# Mutating an antibody Fv against flagellar FliJ

The target was the flagellar FliJ protein from Gammaproteobacteria: MELDKLDKVAMLARSQESRAAGTLQRSQQALDQSAARRSQLEQFKQEYEQRLQAMASTGMDARQLADYRLFLRNLNDAISHQDQEVSRSEAELETHREALVDRSLRRSSVDELVNRGRLDLLRETDKQEQKQSDEMSLQRHDSGA

The starting Fv, with VH and VL each numbered sequentially, was: VH: QVQLQESGPGLVKPSETLSLTCTVSGFSVSSSSWHWVRQAPGKGLEWLGVIYPNGKTNYNTPFTSRLTISVDTSKNQFSLKLSSVTAADTAVYYCARLFEAFFDHWGQGTLVTVSS VL: EIVLTQSPDFQSVTPKEKVTITCRASQSVYKFLHWYQQKPDQSPKLLIKHTTVLESGIPSRFSGSGSGTDFTLTINSLEAEDAATYYCQQNFDNLPTFGQGTKLEIK

The two are predicted to dock like this:
């Protein structure tokens, strides 16, 4: 097996693994962003609860109540949609994680093939060097100048 | 009736630190998140950062290495420090309060000029 | 980062006419889009919160609409005092951003 062909196969396997790792990283970033947006909605909810507690101690007029209802409705709609986006991002991340595992296993198999090829070449080179050394030793003993 | 007022030097030399203080009246500085926004002459609004009631901060990406926002609860104030300033930092600086994702109160703004 | 792009950058308008300003977000901000008015040498003033809700003291000629990525501020019968720069703003992703502004002038 020719080392140039083994090198090309190894390069392709590493490139495919690297591409899958990049896709996984982008999917992780997308999940992190989606989770951060969901966390911000929870923060808005906490700020609302603090406002409600303060307003309960001083009373609410009709305008305050209307603003409260509009904000709560918009918040609940956004939370529901964002929960779905987090779930979608989690599913995509799992898909890309599985793809990276597949490419890593293929790269490992190719690395093993390359390593065996290099070891075989080293053994063949050692055999040739030993033969050549043996022949040179015989030549030196015979040629006594 | 919440009121915000910026104060600090209006002239800062290049490479030095811009330092501003926002004094809060009518509301406790400990009970909300407080923001700095700036506006270069003739330009739009640029958000700089926030300090939360728990003391954590979040800074806009271009400023993460130069910006410090802090609070002084005894004076009911919060402050901005921007290090290593250049002429590009010349702007009107506003302090603001965020409520329900919008800025409901703004200071009157203070112009800071970065010049030799 | 969520980028807000306003249109137009500048508009010269006859009094009593209807004015429409748009704001487009690079990703959905749901209804968490707010509008501000800024007159020369003044701080921004909140006009509309949560896309459609007028802030207290704002004239009813101002209205807002939209959701998701496309938003509109409307002034139904322009008054001379409405000459100002208008900004949209979001804080859905815990990184507040503003549109580049729309300057209105009176003819």
């Amino acid at each position: 097996m020719e080392l140039d062909k083994l090198d090309k196969v190894a390069m392709l396997a590493r490139s495919q693994e690297s591409r899958a790792a990049g896709t996984l990283q982008r999917s992780q970033q997308a999940l992190d962003q989606s989770a951060a947006r969901r966390s911000q909605l929870e923060q808005f909810k906490q700020e609302y609860e603090q406002r409600l507690q303060a307003m309960a101690s001083t009373g609410m007029d009709a305008r305050q109540l209307a603003d409260y209802r509009l904000f709560l409705r918009n918040l609940n709609d956004a939370i529901s949609h964002q929960d779905q986006e987090v779930s979608r991002s989690e599913a995509e991340l799992e898909t890309h994680r599985e793809a990276l595992v597949d490419r890593s296993l293929r790269r490992s198999s190719v690395d093993e093939l390359v390593n065996r090829g290099r070891l075989d070449l080293l053994r063949e080179t050692d055999k040739q060097e030993q033969k050549q050394s043996d022949e040179m030793s015989l030549q030196r003993h015979d040629s006594g100048a | 009736q919440v009121q915000l007022q910026e104060s600090g030097p209006g002239l800062v030399k290049p490479s030095e630190t811009l330092s501003l203080t926002c004094t809060v009246s009518g509301f406790s500085v400990s009970s909300s998140s407080w923001h700095w926004v700036r506006q270069a002459p003739g330009k739009g609004l640029e958000w700089l950062g926030v300090i939360y009631p728990n003391g954590k901060t979040n800074y806009n990406t271009p400023f993460t290495s130069r910006l410090t926002i802090s609070v002084d609860t005894s004076k009911n104030q919060f402050s901005l420090k921007l290090s290593s300033v250049t002429a590009a930092d010349t702007a009107v600086y506003y302090c603001a309060r965020l409520f329900e994702a919008f800025f409901d109160h703004w200071g009157q703004g203070t112009l800071v000029t970065v010049s030799s | 980062e969520i980028v807000l792009t306003q249109s137009p950058d500048f508009q010269s308008v006859t009094p009593k006419e209807k004015v429409t300003i748009t704001c487009r977000a690079s990703q959905s901000v749901y209804k968490f889009l707010h509008w501000y008015q800024q007159k020369p040498d003044q701080s921004p003033k909140l006009l509309i919160k949560h896309t459609t809700v007028l802030e207290s003291g704002i004239p009813s000629r101002f209205s807002g609409s939209g959701s998701g990525t496309d938003f509109t501020l409307t002034i139904n019968s322009l008054e001379a005092e409405d000459a100002a720069t208008y900004y949209c703003q979001q804080n859905f992703d815990n990184l507040p951003t503003f549109g580049q502004g729309t300057k209105l002038e009176i003819k």

All structures and binding outcomes described here were computed, not measured.

## Design 1: VL Val53 to Asp

The first mutation changed VL Val53, in CDR-L2, to Asp. The starting Fv could not be placed reliably on FliJ, so the valine's contacts were unknown. Predicted binding was reduced. The mutant's placement was also uncertain, leaving no contacts to explain why a negative charge fared poorly. The starting Fv remained the running best.

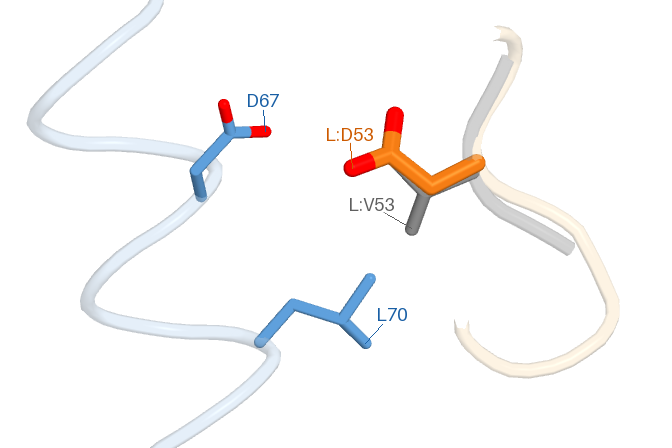
VL Val53 to Asp, with the old side chain in gray, the new one in orange, and FliJ Asp67 and Leu70 in blue. In every panel, a dashed line is a polar contact in that particular model; the text counts only contacts that most of the models share.

## Design 2: VL Ser56 to Gly

VL Ser56, a CDR-L2 residue with no established partner, was mutated to Gly. The change was predicted to be harmless, but it brought no gain and was not kept. The pose stayed unresolved, though the result suggested that the serine hydroxyl contributed little.

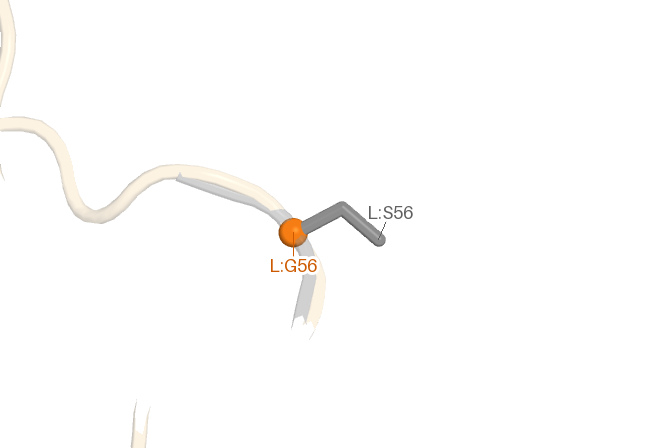
VL Ser56 to Gly, with the old binder laid onto the new pose and no FliJ residue near enough to draw.

## Design 3: VL Phe32 to Pro

In CDR-L1, VL Phe32, whose contacts were undefined, became Pro. This design was predicted to bind more weakly than the running best and was dropped. No trustworthy pose emerged. Proline both removes an aromatic ring and restricts the backbone, and either could have been responsible.

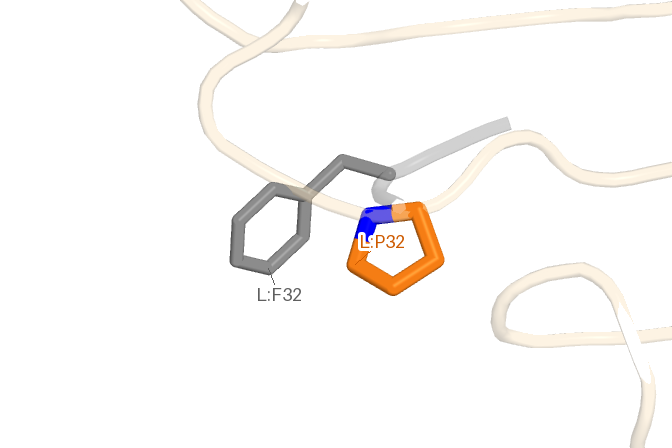
VL Phe32 to Pro, with the old binder overlaid on the new pose and no FliJ residue within drawing range.

## Design 4: VL Phe92 to Trp

VL Phe92 in CDR-L3, also without assigned contacts, was changed to Trp. The mutation was predicted to be harmful, so Phe stayed. The larger indole may have been harder to accommodate, but the complex was too uncertain to show this.

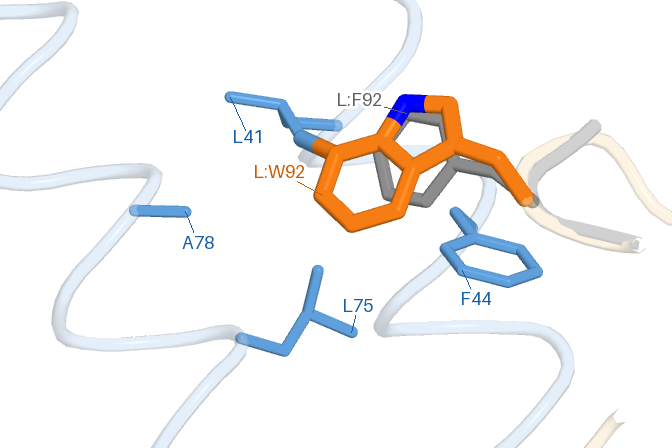
VL Phe92 to Trp, with the old binder laid onto the new pose and FliJ Leu41, Phe44, Leu75 and Ala78 drawn.

## Design 5: VL Phe32 to Val

This design changed VL Phe32 to Val, with the ring's partners still unknown. By the model, it was less likely to bind than the running best, and it was discarded. Its pose was unreliable too. Because valine is hydrophobic and lacks proline's backbone ring, the loss pointed toward a need for phenylalanine's size or flat shape.

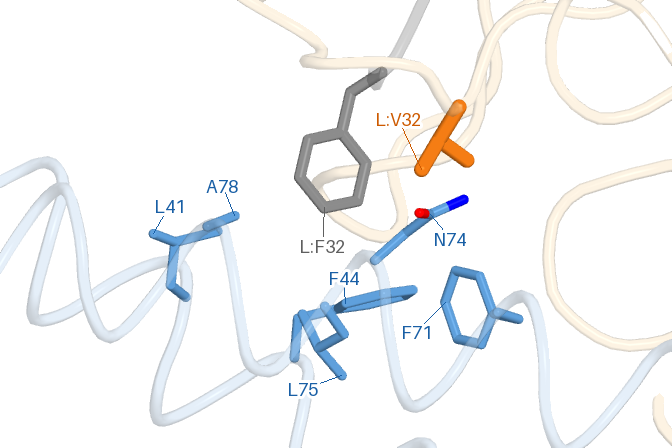
VL Phe32 to Val, shown with FliJ Leu41, Phe44, Phe71, Asn74, Leu75 and Ala78.

## Design 6: VL His50 to Leu

VL His50 in CDR-L2, whose neighbors on FliJ were undetermined, was mutated to Leu. Predicted binding was essentially unchanged, and His was retained. The position apparently tolerated an aliphatic side chain in place of a polar ring, although no dependable structure showed how.

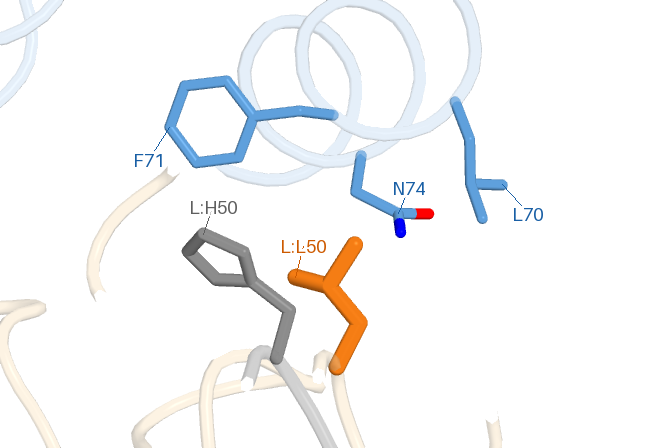
VL His50 to Leu, shown with FliJ Leu70, Phe71 and Asn74.

## Design 7: VL Phe32 to Gly

VL Phe32, still without defined contacts, was next changed to Gly. The mutation was predicted to weaken binding and was not kept. The pose remained uncertain, but Pro, Val and Gly had now all fallen short. Their backbone preferences differ widely, so the missing aromatic ring was the simplest shared explanation.

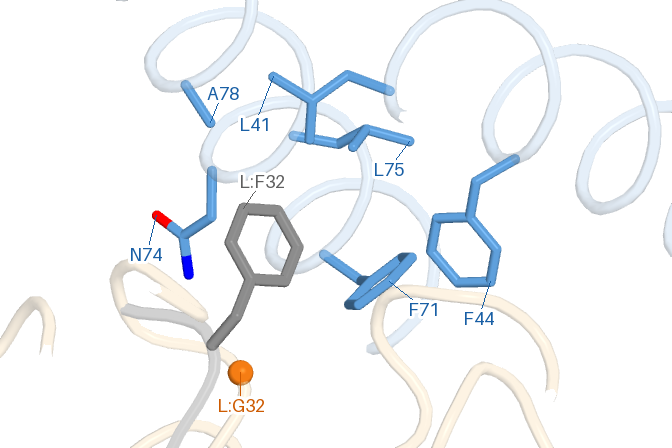
VL Phe32 to Gly, shown with FliJ Leu41, Phe44, Phe71, Asn74, Leu75 and Ala78.

## Design 8: VL Tyr30 to Arg

VL Tyr30, another CDR-L1 aromatic with unknown partners, became Arg. Predicted binding was reduced, leaving the starting Fv as the running best. Without a credible pose, the cost of losing the phenol could not be separated from that of adding a positive charge.

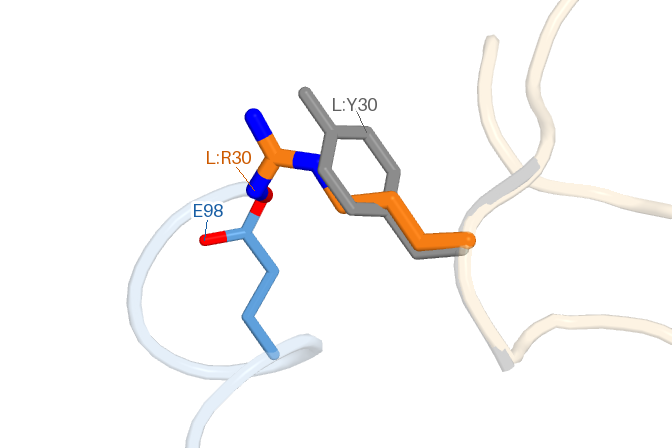
VL Tyr30 to Arg, with the old binder overlaid on the new pose and FliJ Glu98 drawn.

## Design 9: VH Glu100 to Val

In CDR-H3, VH Glu100, which had no assignable contacts, was mutated to Val. The design was predicted to bind more tightly and became the running best.

The Fv now had a well-defined placement, with VH Val100 resting against FliJ Tyr48, Tyr68 and Phe71. Burying a carboxylate among these aromatic rings would strip away its water without supplying a countercharge. A compact nonpolar side chain probably let the loop settle there without that penalty.

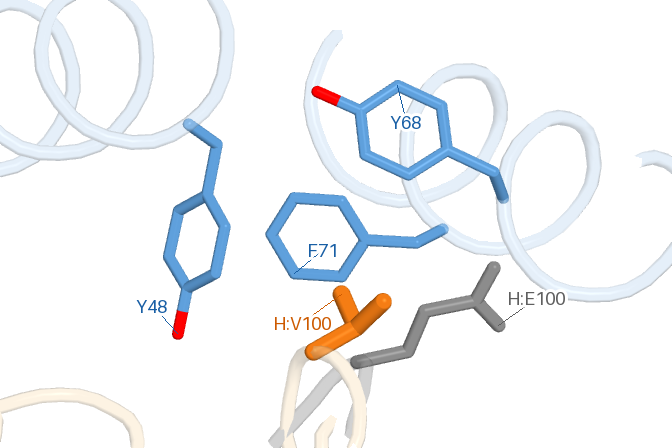
VH Glu100 to Val, with the old binder laid onto the new pose and FliJ Tyr48, Tyr68 and Phe71 drawn.

## Design 10: VH Tyr52 to Arg

With VH Val100 carried forward, VH Tyr52 in CDR-H2 was changed to Arg. The tyrosine had only grazed FliJ Arg51. Predicted binding was about unchanged, and the mutation was set aside. The arginine made no lasting contact with the target, while elsewhere the backbone of VL Ser28 gained a hydrogen bond to FliJ Arg37. So marginal a position probably had little to lose.

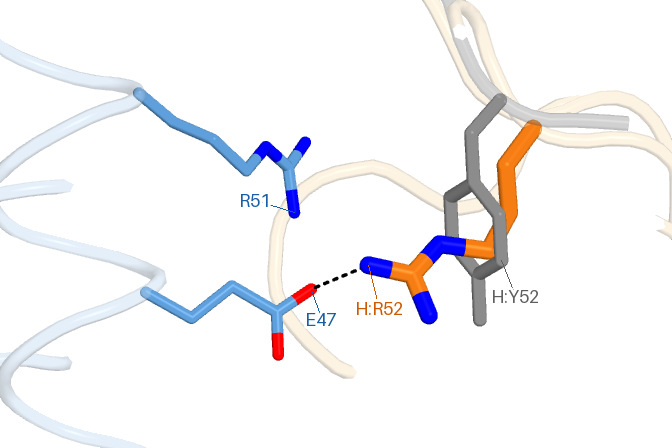
VH Tyr52 to Arg, shown with FliJ Glu47 and Arg51.

## Design 11: VL Val53 to Lys

VL Val53, which lay against FliJ Leu70 in the running best, was mutated to Lys. This was predicted to be harmful, and Val stayed. The lysine still packed against Leu70, so the contacts alone did not explain the loss. Together with the Asp result, it suggested that charge of either sign was unwelcome beside this leucine.

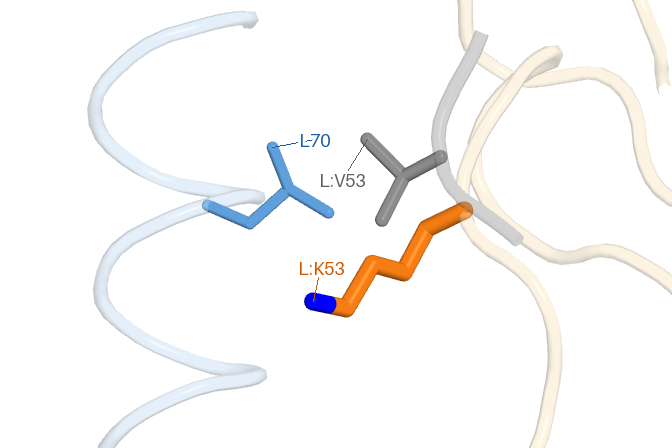
VL Val53 to Lys, shown with FliJ Leu70.

## Design 12: VL Lys31 to Phe

VL Lys31 in CDR-L1, which just brushed FliJ Asn74, was changed to Phe. Predicted binding was greatly improved, and this design, which also carried VH Val100, became the running best.

The new ring nestled against FliJ Phe71, Asn74 and Leu75, and the pose shifted. FliJ Arg51 gained hydrogen bonds from VH Ser32 and the backbone of VH Leu98, although it also came near the like charge of VH Arg97. VH Phe99 left FliJ Gln64 and Asp67, and VH Val100 left FliJ Phe71.

Phenylalanine probably suited this largely nonpolar stretch of helix better than a flexible, charged lysine. The new VH hydrogen bonds may also have contributed, since a mutation in one chain can reposition the other.

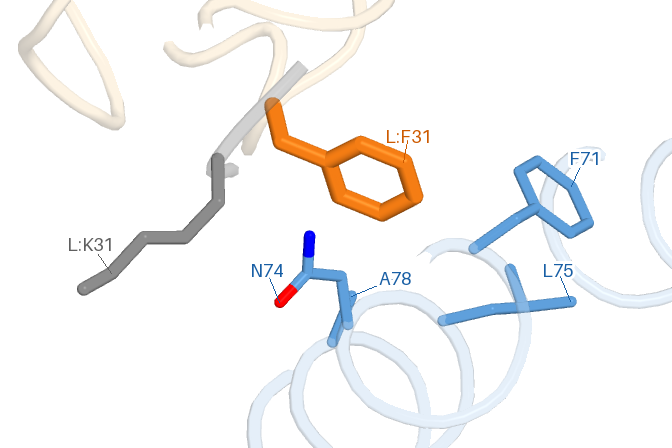
VL Lys31 to Phe, shown with FliJ Phe71, Asn74, Leu75 and Ala78.

## Design 13: VL Val53 to Thr

VL Val53, now in only light contact with FliJ Asp67 and Leu70, became Thr. The mutation was predicted to be harmless but offered no advantage, so it was not adopted. Threonine kept the same faint contacts, and VL Phe92 picked up packing against FliJ Gln40. Unlike Asp and Lys, Thr is uncharged and shaped like Val, which may explain the tolerance, although those mutations were made in earlier backgrounds.

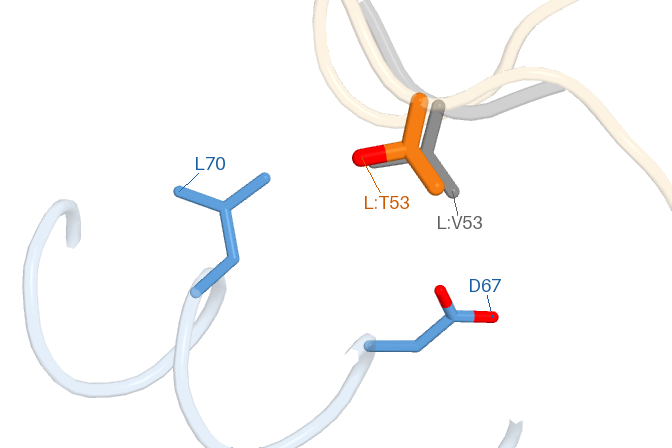
VL Val53 to Thr, shown with FliJ Asp67 and Leu70.

## Design 14: VH Val100 to Pro

VH Val100, which in the shifted pose sat against FliJ Phe44, Glu47 and Tyr48, was mutated to Pro. The design was predicted to bind far more weakly and was rejected.

Proline retained only the Tyr48 contact. VH Ser32 and the VH Leu98 backbone lost their hydrogen bonds to FliJ Arg51, and VH Phe99 came away from FliJ Tyr48. Being nonpolar was evidently not enough: proline's constrained backbone probably reshaped CDR-H3 and disturbed its neighbors.

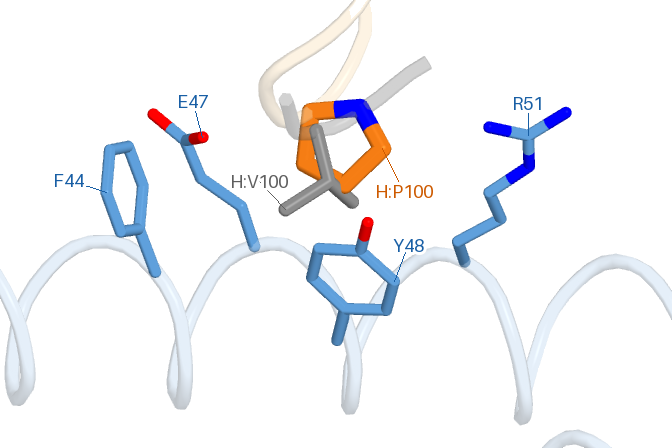
VH Val100 to Pro, shown with FliJ Phe44, Glu47, Tyr48 and Arg51.

## The final design: VH Glu100 to Val and VL Lys31 to Phe

Design 12 was the best overall, with a confidently modelled interface and far better predicted binding than the starting Fv.

Its sequence was: VH: QVQLQESGPGLVKPSETLSLTCTVSGFSVSSSSWHWVRQAPGKGLEWLGVIYPNGKTNYNTPFTSRLTISVDTSKNQFSLKLSSVTAADTAVYYCARLFVAFFDHWGQGTLVTVSS VL: EIVLTQSPDFQSVTPKEKVTITCRASQSVYFFLHWYQQKPDQSPKLLIKHTTVLESGIPSRFSGSGSGTDFTLTINSLEAEDAATYYCQQNFDNLPTFGQGTKLEIK

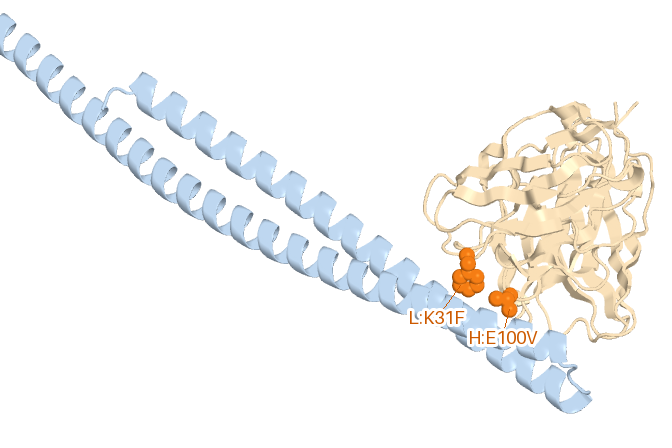
The final complex, with FliJ in pale blue, the Fv in pale orange, and VH Val100 and VL Phe31 as orange spheres.

## What FliJ wants from a binder

The predictions favored aromatic and nonpolar side chains over FliJ's helical patch of Leu41, Phe44, Tyr48, Phe71 and Leu75. VL Phe31 and Phe32 both met FliJ Phe71 and Leu75, while VL Phe32 and Phe92 covered FliJ Leu41 and Phe44. VL Tyr30 combined packing with hydrogen bonds to FliJ His81 and Gln82. VH Phe99, Val100 and Ala101 together spanned FliJ Phe44 and Tyr48, with a compact, uncharged residue preferred at VH position 100.

Polar contacts surrounded this core, though none of the following binder residues was tested by mutation. VH Ser32 and the VH Leu98 backbone hydrogen-bonded to FliJ Arg51, VL Gln27 and the VL Ser28 backbone to FliJ Arg37, and VL Asn94 to FliJ Gln40. VL Lys49 formed a salt bridge with FliJ Asp67.

The predictions disfavored Arg at VL 30, Lys at VL 31, either charge at VL 53, smaller residues at VL 32 and Trp at VL 92. At VH 100, they favored avoiding both the charge of Glu and the rigid backbone of Pro.